# Choosing side chains for a nanobody against YciN: a substitution-by-substitution walkthrough

The surface in question is a mixed patch on YciN, a protein from Erwiniaceae. It combines helix, strand and loop residues. Much of it is greasy, with an exposed phenylalanine and several small loop residues, but lysines and an arginine sit among them, and some backbone is open to hydrogen bonding. A good binder has to satisfy both characters at once.

The binder is a nanobody, a single antibody domain that reaches its target mainly through three loops, CDR1, CDR2 and CDR3. Both chains are numbered sequentially from the first residue shown, so antibody numbering schemes don't apply.

Target (may be one domain of the full protein): MSQQQAVNREHLLALAREMIVNHPDYFTGLSVDDVEQKGDVLVFRGNYYLDDQGLATAKSTTVFNVYKALAVNLSARYRLEK

Starting binder: QVQLVESGGGLVQAGGSLRLSCAASGSISSNNIMGWYRQAPGKQRELVAAIFSMGFALYADSVKGRFTISRDNAKNTVYLQMNSLKPGDTAVYYCNLQNLGPSYIENYWGQGTQVTVSS

Predicted structure:
């Protein structure tokens, strides 16, 4: 049985940024700014590259896909410290 | 194809409140953004608030602290609670839904609902 290791916010963001720069769809400027715990799942946030009218762009779809991959991978092993 | 139906607009005095609803039906992606835009006569349409399918919300600076966006994913419905309304909030409010796929974006708009704030 696996249990999620509790880690602080800064550590989770560092792990996420490492995964981001190694992601096959990485582009310069893709990063995360914050993370929150929602139940058993980590939710990452950052620049979604919306346009001036708040509408999604091609980079936005990459951001959503990458953040989903971060959540799946990191939630399996980690949870955010209180 | 997605259809959006707005409701809840109307006339209200300054300082009052209104709650807008937008029900979405059709082919809605699990990754989506729902939001409210507004357009006053002679002005460009502007973002009011948006909420991501995972719950993250964004607000225009002019409405922060007064408006709250929320969503009910089971009903595919987005709400805008508008408090402390000002005459400058008078506009047609449009619901927007953006379906986000791996390499595509689809944009859908409602027909709009009028909000009028009298002094």

All the structures are computed, and every statement about binding rests on how a structure prediction model rates the interface; nothing was measured, and whether any of these designs really binds is unknown.

In the starting model, binder I33 (CDR1), F52 (CDR2) and L100 (CDR3) all rest against target F64, on a helix. Binder M54 and F56, in CDR2, cover target Y48. In CDR3, binder Q98 hydrogen-bonds to the backbone of target A56, while I105 sits over A56, T57 and T61. From the framework, binder W109 lies against target L55, and Y37 hydrogen-bonds to the backbone of target Q53 and G54.

Each variant below is built on the best design so far, which I call the parent.

## 1. M54G + G55S

Both substitutions are in CDR2. Binder M54 lies against target Y48, and its backbone hydrogen-bonds to target K38. Its neighbour G55 has no steady contact.

With M54G + G55S, the predicted hold of the binder on the target loosens. G54 keeps no steady contact with the target, and S55 only grazes K38. Glycine has no side chain to cover Y48, which probably accounts for much of the loss, though the pair can't be separated. The parent stays as it was.

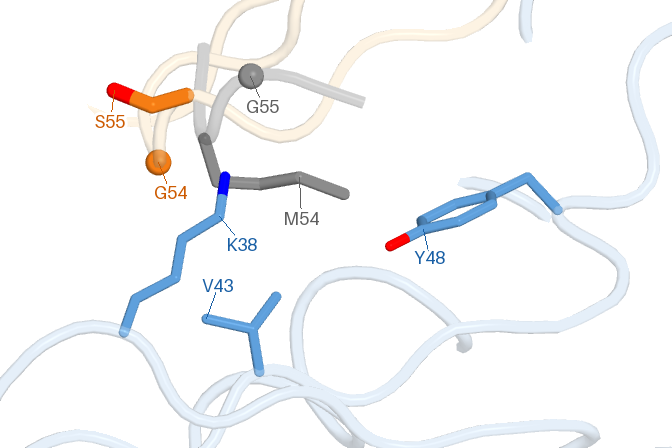
Close-up of M54G + G55S near target K38, V43 and Y48, with the old side chains in gray, the new ones in orange and the target's residues in blue. Here and below, any dashes link polar atoms that lie close in one sampled model; some don't hold up in repeat predictions, and the text doesn't count them.

## 2. I105V

Binder I105, in CDR3, sits against target A56, T57 and T61. Valine keeps the branched, greasy character but is one carbon shorter.

With I105V, the binder appears, in the model, to bind the target just as tightly. V105 still rests on A56 but no longer makes solid contact with T57 or T61. The likely reading is that a compact greasy side chain over A56 is enough here. The substitution isn't carried forward, so I105 remains.

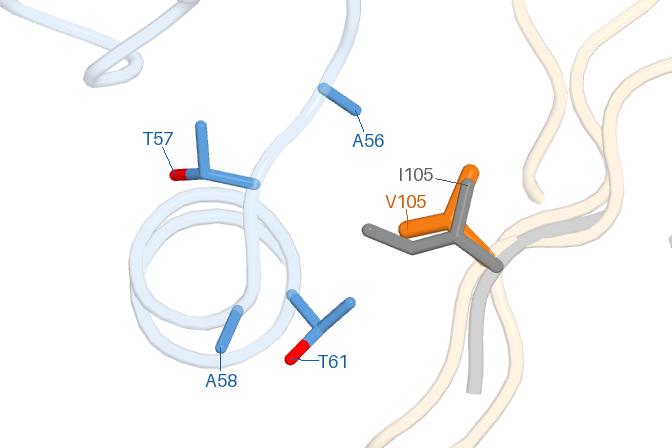
Close-up of I105V near target A56, T57, A58 and T61.

## 3. I33V + L58P + Q98K

This variant touches all three regions of the binding surface. Binder I33 rests on target F64, L58 (CDR2) sits at the fringe near target L50, and Q98 (CDR3) covers target L55 while its side chain hydrogen-bonds to the backbone of A56.

The binder with I33V + L58P + Q98K should, by prediction, bind the target far less avidly than the running best. The model doesn't settle on a trustworthy placement, so there are no new contacts worth reading. Proline restricts the backbone and lysine brings a charge to a greasy spot, and either could hurt, but nothing here says which substitution matters. All three are dropped.

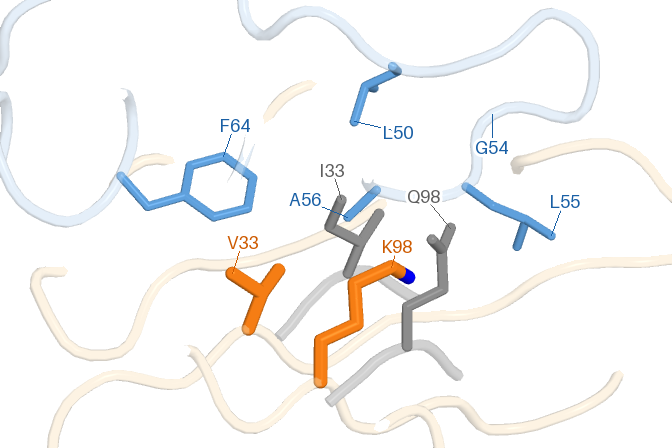
Close-up of I33V and Q98K near target L50, G54, L55, A56 and F64.

## 4. N31D

Binder N31, in CDR1, has no steady contact in the parent. Aspartate is almost the same size but carries a negative charge, and target K68 is nearby.

Per the model, binding after N31D, relative to the running best, moves neither up nor down. D31 does gain contacts, resting against target F64 and forming a salt bridge with K68. One plausible reason for the flat result is that a salt bridge exposed to water often earns little overall. N31 stays in the parent.

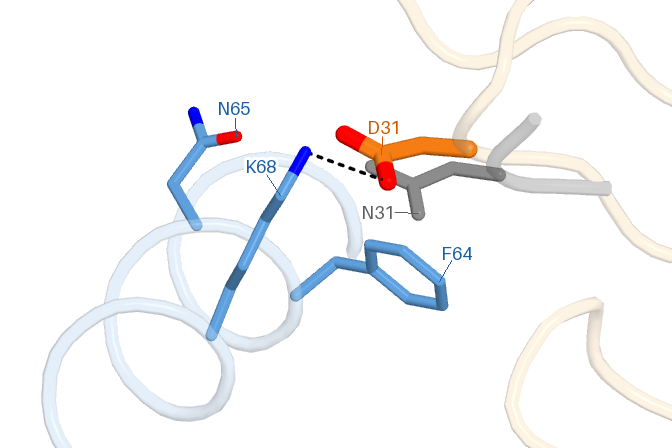
Close-up of N31D near target F64, N65 and K68.

## 5. I33L + F52H + G101L

Binder I33 and F52 both rest on target F64, and F52 also reaches Y48. G101, in CDR3, only brushes target T61.

By the model's estimate, I33L + F52H + G101L renders the binder stickier toward the target. L33 and H52 both stay on F64, H52 lets go of Y48, and L101 still only brushes T61. Around them, binder N31 now hydrogen-bonds to target N65 and M54 shifts from Y48 to K68, losing its backbone bond to K38. Contacts are both won and lost, so they don't explain the gain, and no single substitution can claim it. All three are carried forward, and the parent now has L33, H52 and L101.

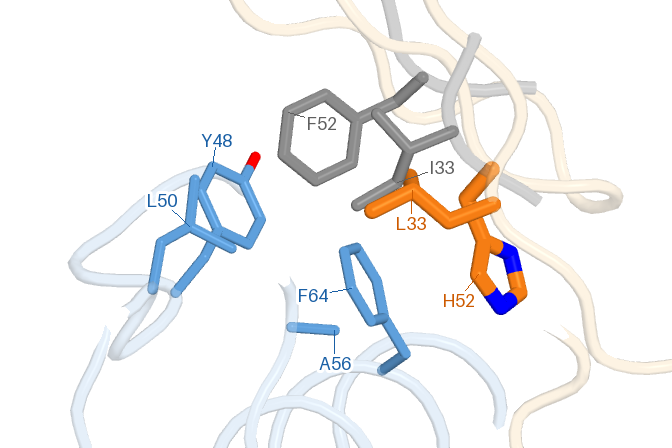
Close-up of I33L and F52H near target Y48, L50, A56 and F64.

## 6. N31D

The same substitution is now made on the new parent, where binder N31 has a job: it hydrogen-bonds to target N65.

With N31D, the predicted hold of the binder on the target is unchanged. D31 lies loosely near target T61, N65 and K68, without the hydrogen bond. Elsewhere, binder F56 picks up K68 while L100 loses T61. Perhaps the pull between a negative aspartate and positive K68 makes up for the lost bond. The parent keeps N31.

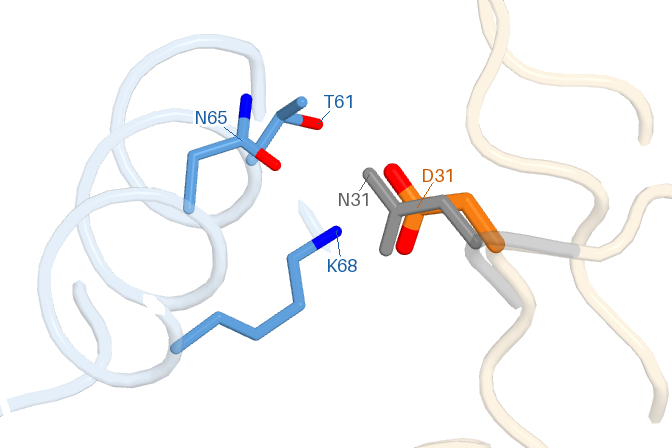
Close-up of N31D near target T61, N65 and K68.

## 7. H52F + L101G + I105T

Two of these restore starting residues: H52, which rests on target F64, goes back to phenylalanine, and L101, which only brushes T61, goes back to glycine. The third replaces binder I105, which sits on target A56 and T57, with threonine.

With H52F + L101G + I105T, the binder appears, in the model, to bind the target far less tightly. F52 covers Y48 and F64 again, but T105 is left just grazing T61, and L33 slips off F64. Threonine is smaller and more polar than isoleucine, which may suit this greasy spot poorly, though the two reversions could share the blame. The parent is unchanged.

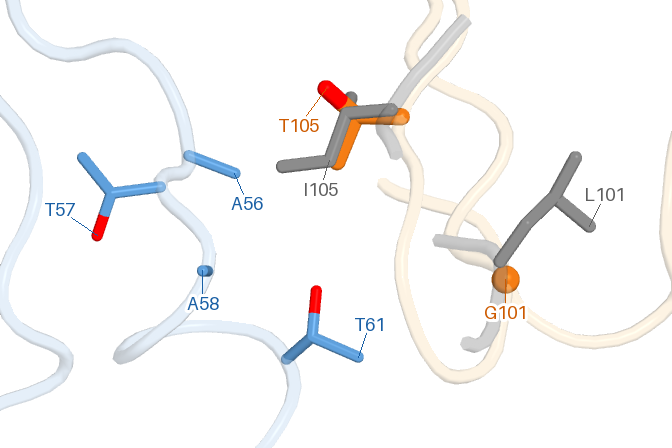
Close-up of L101G and I105T near target A56, T57, A58 and T61.

## 8. L33F + L101F + I105W

Here three greasy binder residues are swapped for aromatics. In the parent, L33 rests on target F64, L101 brushes T61, and I105 covers A56 and T57.

The binder with L33F + L101F + I105W should, by prediction, bind the target far less avidly than the running best. Yet the new side chains touch more: F33 adds L50, and W105 adds A58 and a hydrogen bond to the backbone of A56. Meanwhile binder Y37 loses target G54 and F56 loses Y67. The extra bulk may be displacing its neighbours, but the three can't be told apart. None is kept.

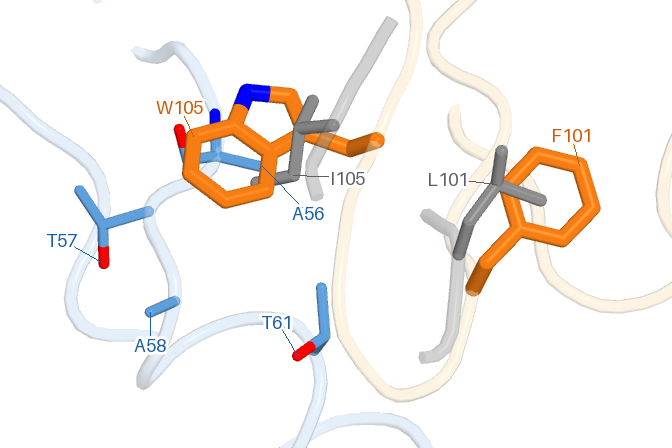
Close-up of L101F and I105W near target A56, T57, A58 and T61.

## 9. I105F

This variant tests an aromatic at binder position 105 alone. I105 sits on target A56 and T57.

Per the model, binding after I105F, relative to the running best, moves downward. F105 reaches A56, T57 and T61, while binder L100 loses its own contact with T61. It looks as though the larger ring takes space its neighbour was using, so more contact at 105 isn't a net benefit. I105 stays.

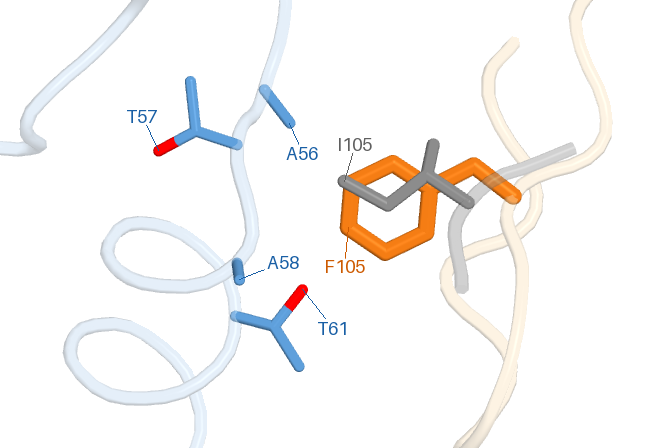
Close-up of I105F near target A56, T57, A58 and T61.

## 10. M54Y + F56N + L58F

All three positions are in CDR2. Binder M54 lies along target K68, F56 covers V43, F64 and Y67, and L58 rests on Y48 and L50.

By the model's estimate, M54Y + F56N + L58F renders the binder stickier toward the target. Y54 adds a hydrogen bond to K68, N56 gives up its greasy contacts for a side-chain hydrogen bond to the backbone of F44, and F58 extends to F64. A polar side chain answering exposed strand backbone is one likely benefit, but the three arrive together. All are carried forward, so the parent now has Y54, N56 and F58.

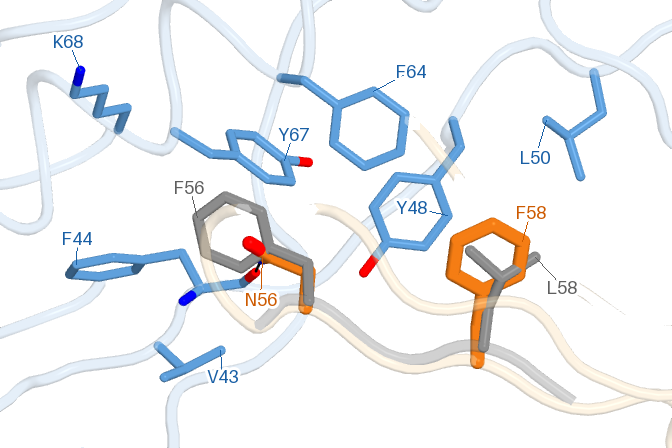
Close-up of F56N and L58F near target V43, F44, Y48, L50, F64, Y67 and K68.

## 11. N31D + Y54M + F58L

Binder N31 hydrogen-bonds to target N65, Y54 contacts and hydrogen-bonds to K68, and F58 covers Y48, L50 and F64. The last two substitutions restore starting residues, leaving N56 in place.

With N31D + Y54M + F58L, the predicted hold of the binder on the target tightens. D31 is only loosely near T61 and N65, M54 still lies on K68, and L58 keeps Y48 and L50. N56 now also rests on Y48 and F64, perhaps because the smaller L58 leaves it room. The substitutions can't be ranked individually. All three join the parent, which now has D31, M54, N56 and L58.

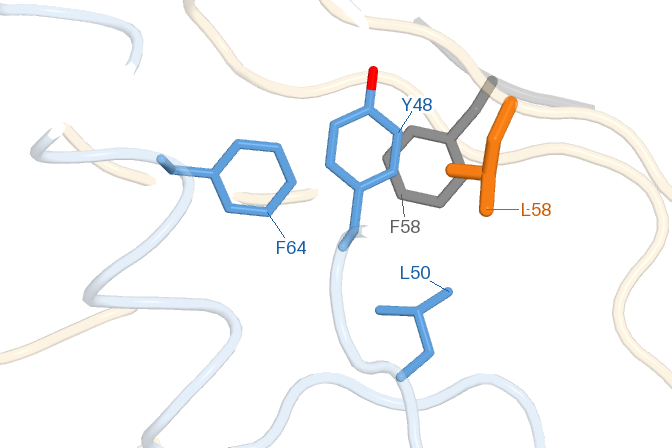
Close-up of F58L near target Y48, L50 and F64.

## 12. G55D

Binder G55, in CDR2, uses its backbone to hydrogen-bond to target K38. Aspartate adds a negative side chain beside that lysine.

With G55D, the binder appears, in the model, to bind the target just as tightly. D55 forms a salt bridge with K38, but the backbone hydrogen bond is no longer there. One interaction seems to have been traded for another of similar worth. G55 stays.

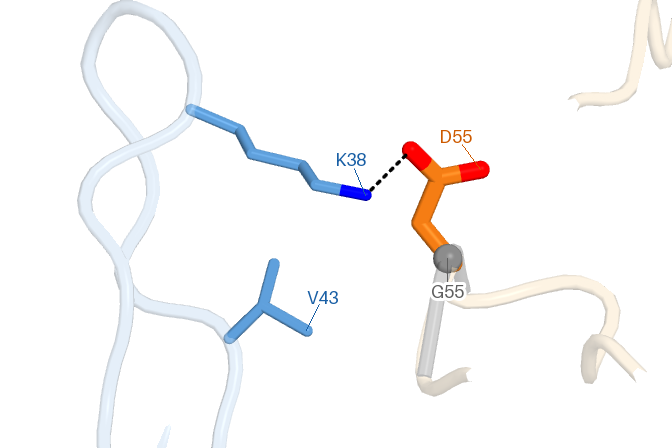
Close-up of G55D near target K38 and V43.

## 13. L100Y

Binder L100, in CDR3, rests on target T61 and F64. Tyrosine is larger and brings a hydroxyl group.

The binder with L100Y should, by prediction, bind the target far less avidly than the running best. The model gives no dependable placement, so the new contacts can't be read. A likely cause is that the site has no room for the longer, more polar side chain. As the only change, it makes position 100 look demanding. L100 stays.

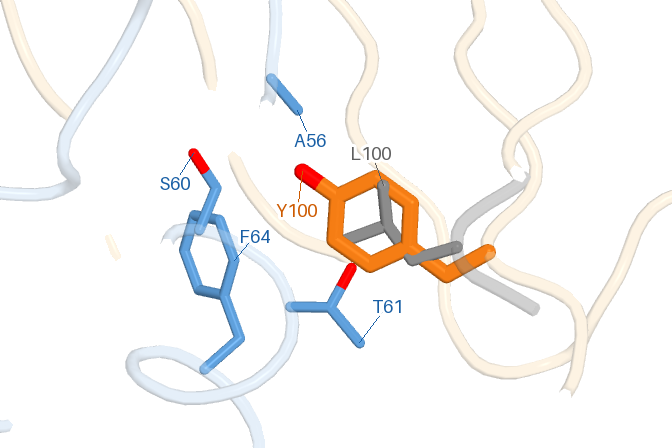
Close-up of L100Y near target A56, S60, T61 and F64.

## 14. L33W + M54Y + N56I

Binder L33 rests on target F64 and M54 on K68. N56 touches V43, Y48 and F64, and its side chain hydrogen-bonds to the backbone of F44.

Per the model, binding after L33W + M54Y + N56I, relative to the running best, moves sharply downward. W33 spreads over L50, A56 and F64, and Y54 stays on K68, but I56 touches only Y48 and Y67. Isoleucine's side chain cannot hydrogen-bond, so the link to F44 is gone, a probable part of the loss. The bulky W33 may also contribute. None is kept.

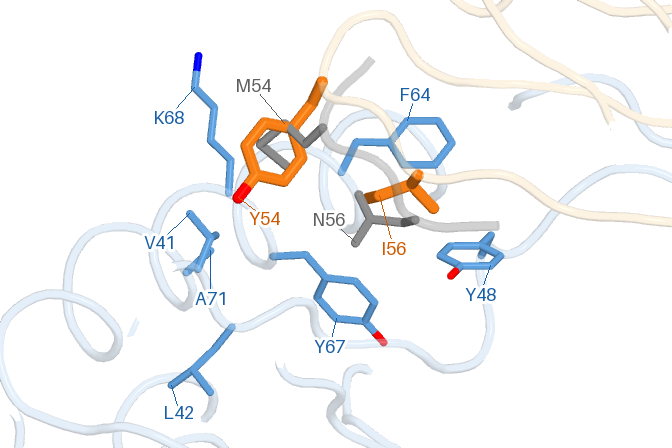
Close-up of M54Y and N56I near target V41, L42, Y48, F64, Y67, K68 and A71.

## 15. L101A

Binder L101, in CDR3, only brushes target T61. Alanine removes most of its side chain.

By the model's estimate, L101A renders the binder no more or less sticky toward the target. A101 still sits at the margin of T61. The simplest inference is that a side chain making so little contact has little to lose. The parent keeps L101.

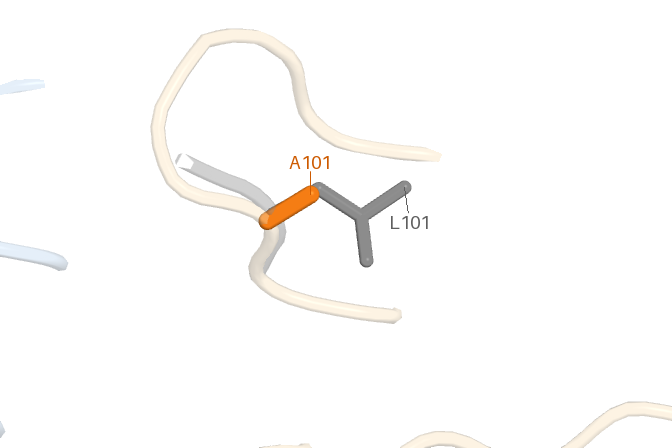
Close-up of L101A, with no target residue close enough to be drawn.

## 16. M54Q

Binder M54 lies along target K68. Glutamine is similar in length but polar and uncharged.

With M54Q, the predicted hold of the binder on the target is unchanged. Q54 lies along K68 just as methionine does. Reach probably matters more than greasiness here, since lysine has both a greasy stem and a charged tip. M54 stays.

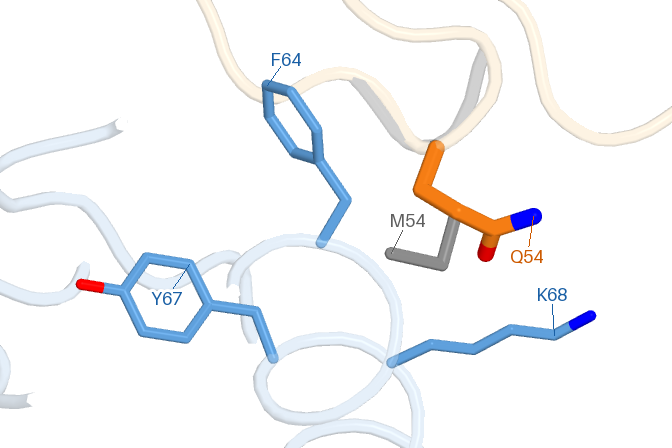
Close-up of M54Q near target F64, Y67 and K68.

## 17. A57D

Binder A57, in CDR2, just grazes target R45 and Y48. Aspartate puts a negative charge within reach of basic strand residues, though target E36, also negative, is close by.

With A57D, the binder appears, in the model, to bind the target more tightly. D57 forms salt bridges with both K38 and R45, and its backbone hydrogen-bonds to Y48. Two positive partners likely outweigh the repulsion from E36. As a lone substitution, it earns the credit itself. D57 joins the parent.

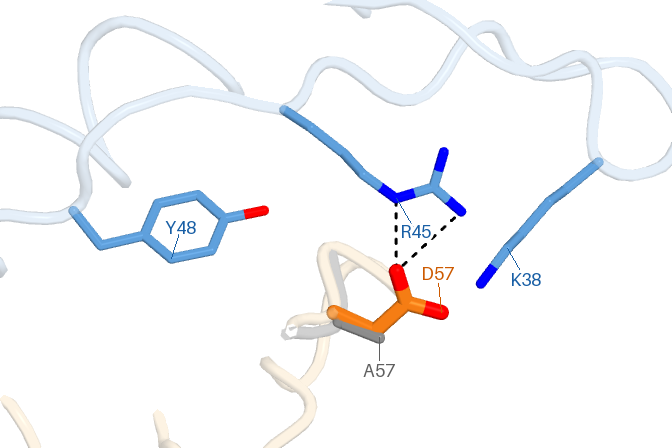
Close-up of A57D near target K38, R45 and Y48.

## 18. N56Y + D57A + L101F

Binder N56 touches target V43, Y48 and F64 and hydrogen-bonds to the backbone of F44. D57 holds K38 and R45, and L101 brushes T61.

The binder with N56Y + D57A + L101F should, by prediction, bind the target far less avidly than the running best. Y56 moves to V43, F64 and Y67, and its side chain bonds to the backbone of Y67 instead of F44. A57 keeps only a backbone hydrogen bond to R45, and L33 comes away from F64. Losing the charge pairs at 57 likely hurts, but the other substitutions may matter too. The parent is unchanged.

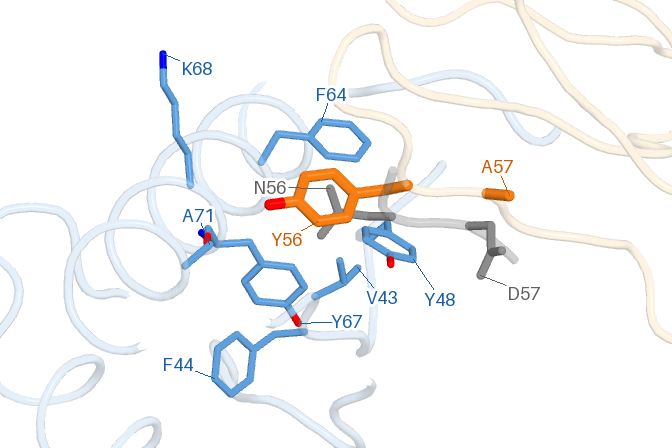
Close-up of N56Y and D57A near target V43, F44, Y48, F64, Y67, K68 and A71.

## 19. H52F + N56Y + D57A

Binder H52 rests on target F64, N56 bonds to the backbone of F44, and D57 bridges K38 and R45.

Per the model, binding after H52F + N56Y + D57A, relative to the running best, moves sharply downward. F52 covers Y48 and F64, Y56 shifts to R45 and Y48, and A57 only grazes R45. D31 gains a salt bridge with K68, but L33 loses F64. The missing salt bridges at 57 and the lost bond to F44 are the likeliest culprits, without a way to divide the blame. The parent stands.

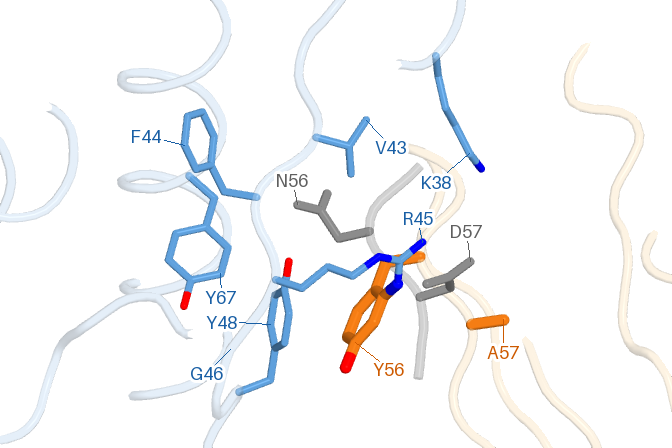
Close-up of N56Y and D57A near target K38, V43, F44, R45, G46, Y48 and Y67.

## What this target wants from a binder

The best design overall is the parent from variant 17, which carries N31D, I33L, F52H, F56N, A57D and G101L relative to the start. It is predicted to bind far more tightly than the starting design.

Final binder: QVQLVESGGGLVQAGGSLRLSCAASGSISSDNLMGWYRQAPGKQRELVAAIHSMGNDLYADSVKGRFTISRDNAKNTVYLQMNSLKPGDTAVYYCNLQNLLPSYIENYWGQGTQVTVSS

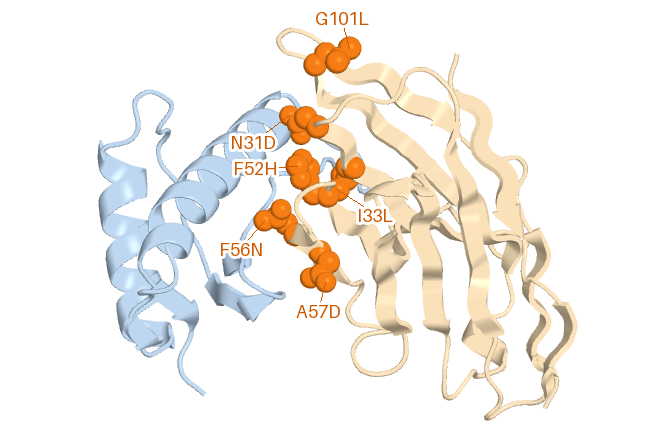
The whole final complex, with the target in pale blue, the binder in pale orange and the side chains that differ from the start as orange spheres.

The predictions favor a compact, greasy core. Binder L33 and L100 meet target F64, and I105 covers A56 and T57. At 105, valine does as well as isoleucine, phenylalanine alone is worse, and threonine and tryptophan appear only in losing combinations. At 100, tyrosine alone is very costly. Aromatics at 33 also fare badly, though always in company.

Around that core, they favor polar groups with definite partners. D57, facing target K38 and R45, has the clearest support. N56, bonded to the backbone of F44, is well placed, while isoleucine and tyrosine there occur only in losing groups. H52 belongs to a winning set, and returning it to phenylalanine goes with losses, but it is never tested alone. Q98 bonds to the backbone of A56 and is best left alone, though lysine there was tried only in a group.

Other positions are forgiving. Asparagine or aspartate serves at 31, methionine or glutamine at 54, glycine or aspartate at 55, and leucine or alanine at 101. Framework residues Y37, L47 and W109 support the G54–L55 loop but were never varied.

What to avoid, on these predictions, is bulk for its own sake: larger side chains here often touch more of the target and still score as weaker binders.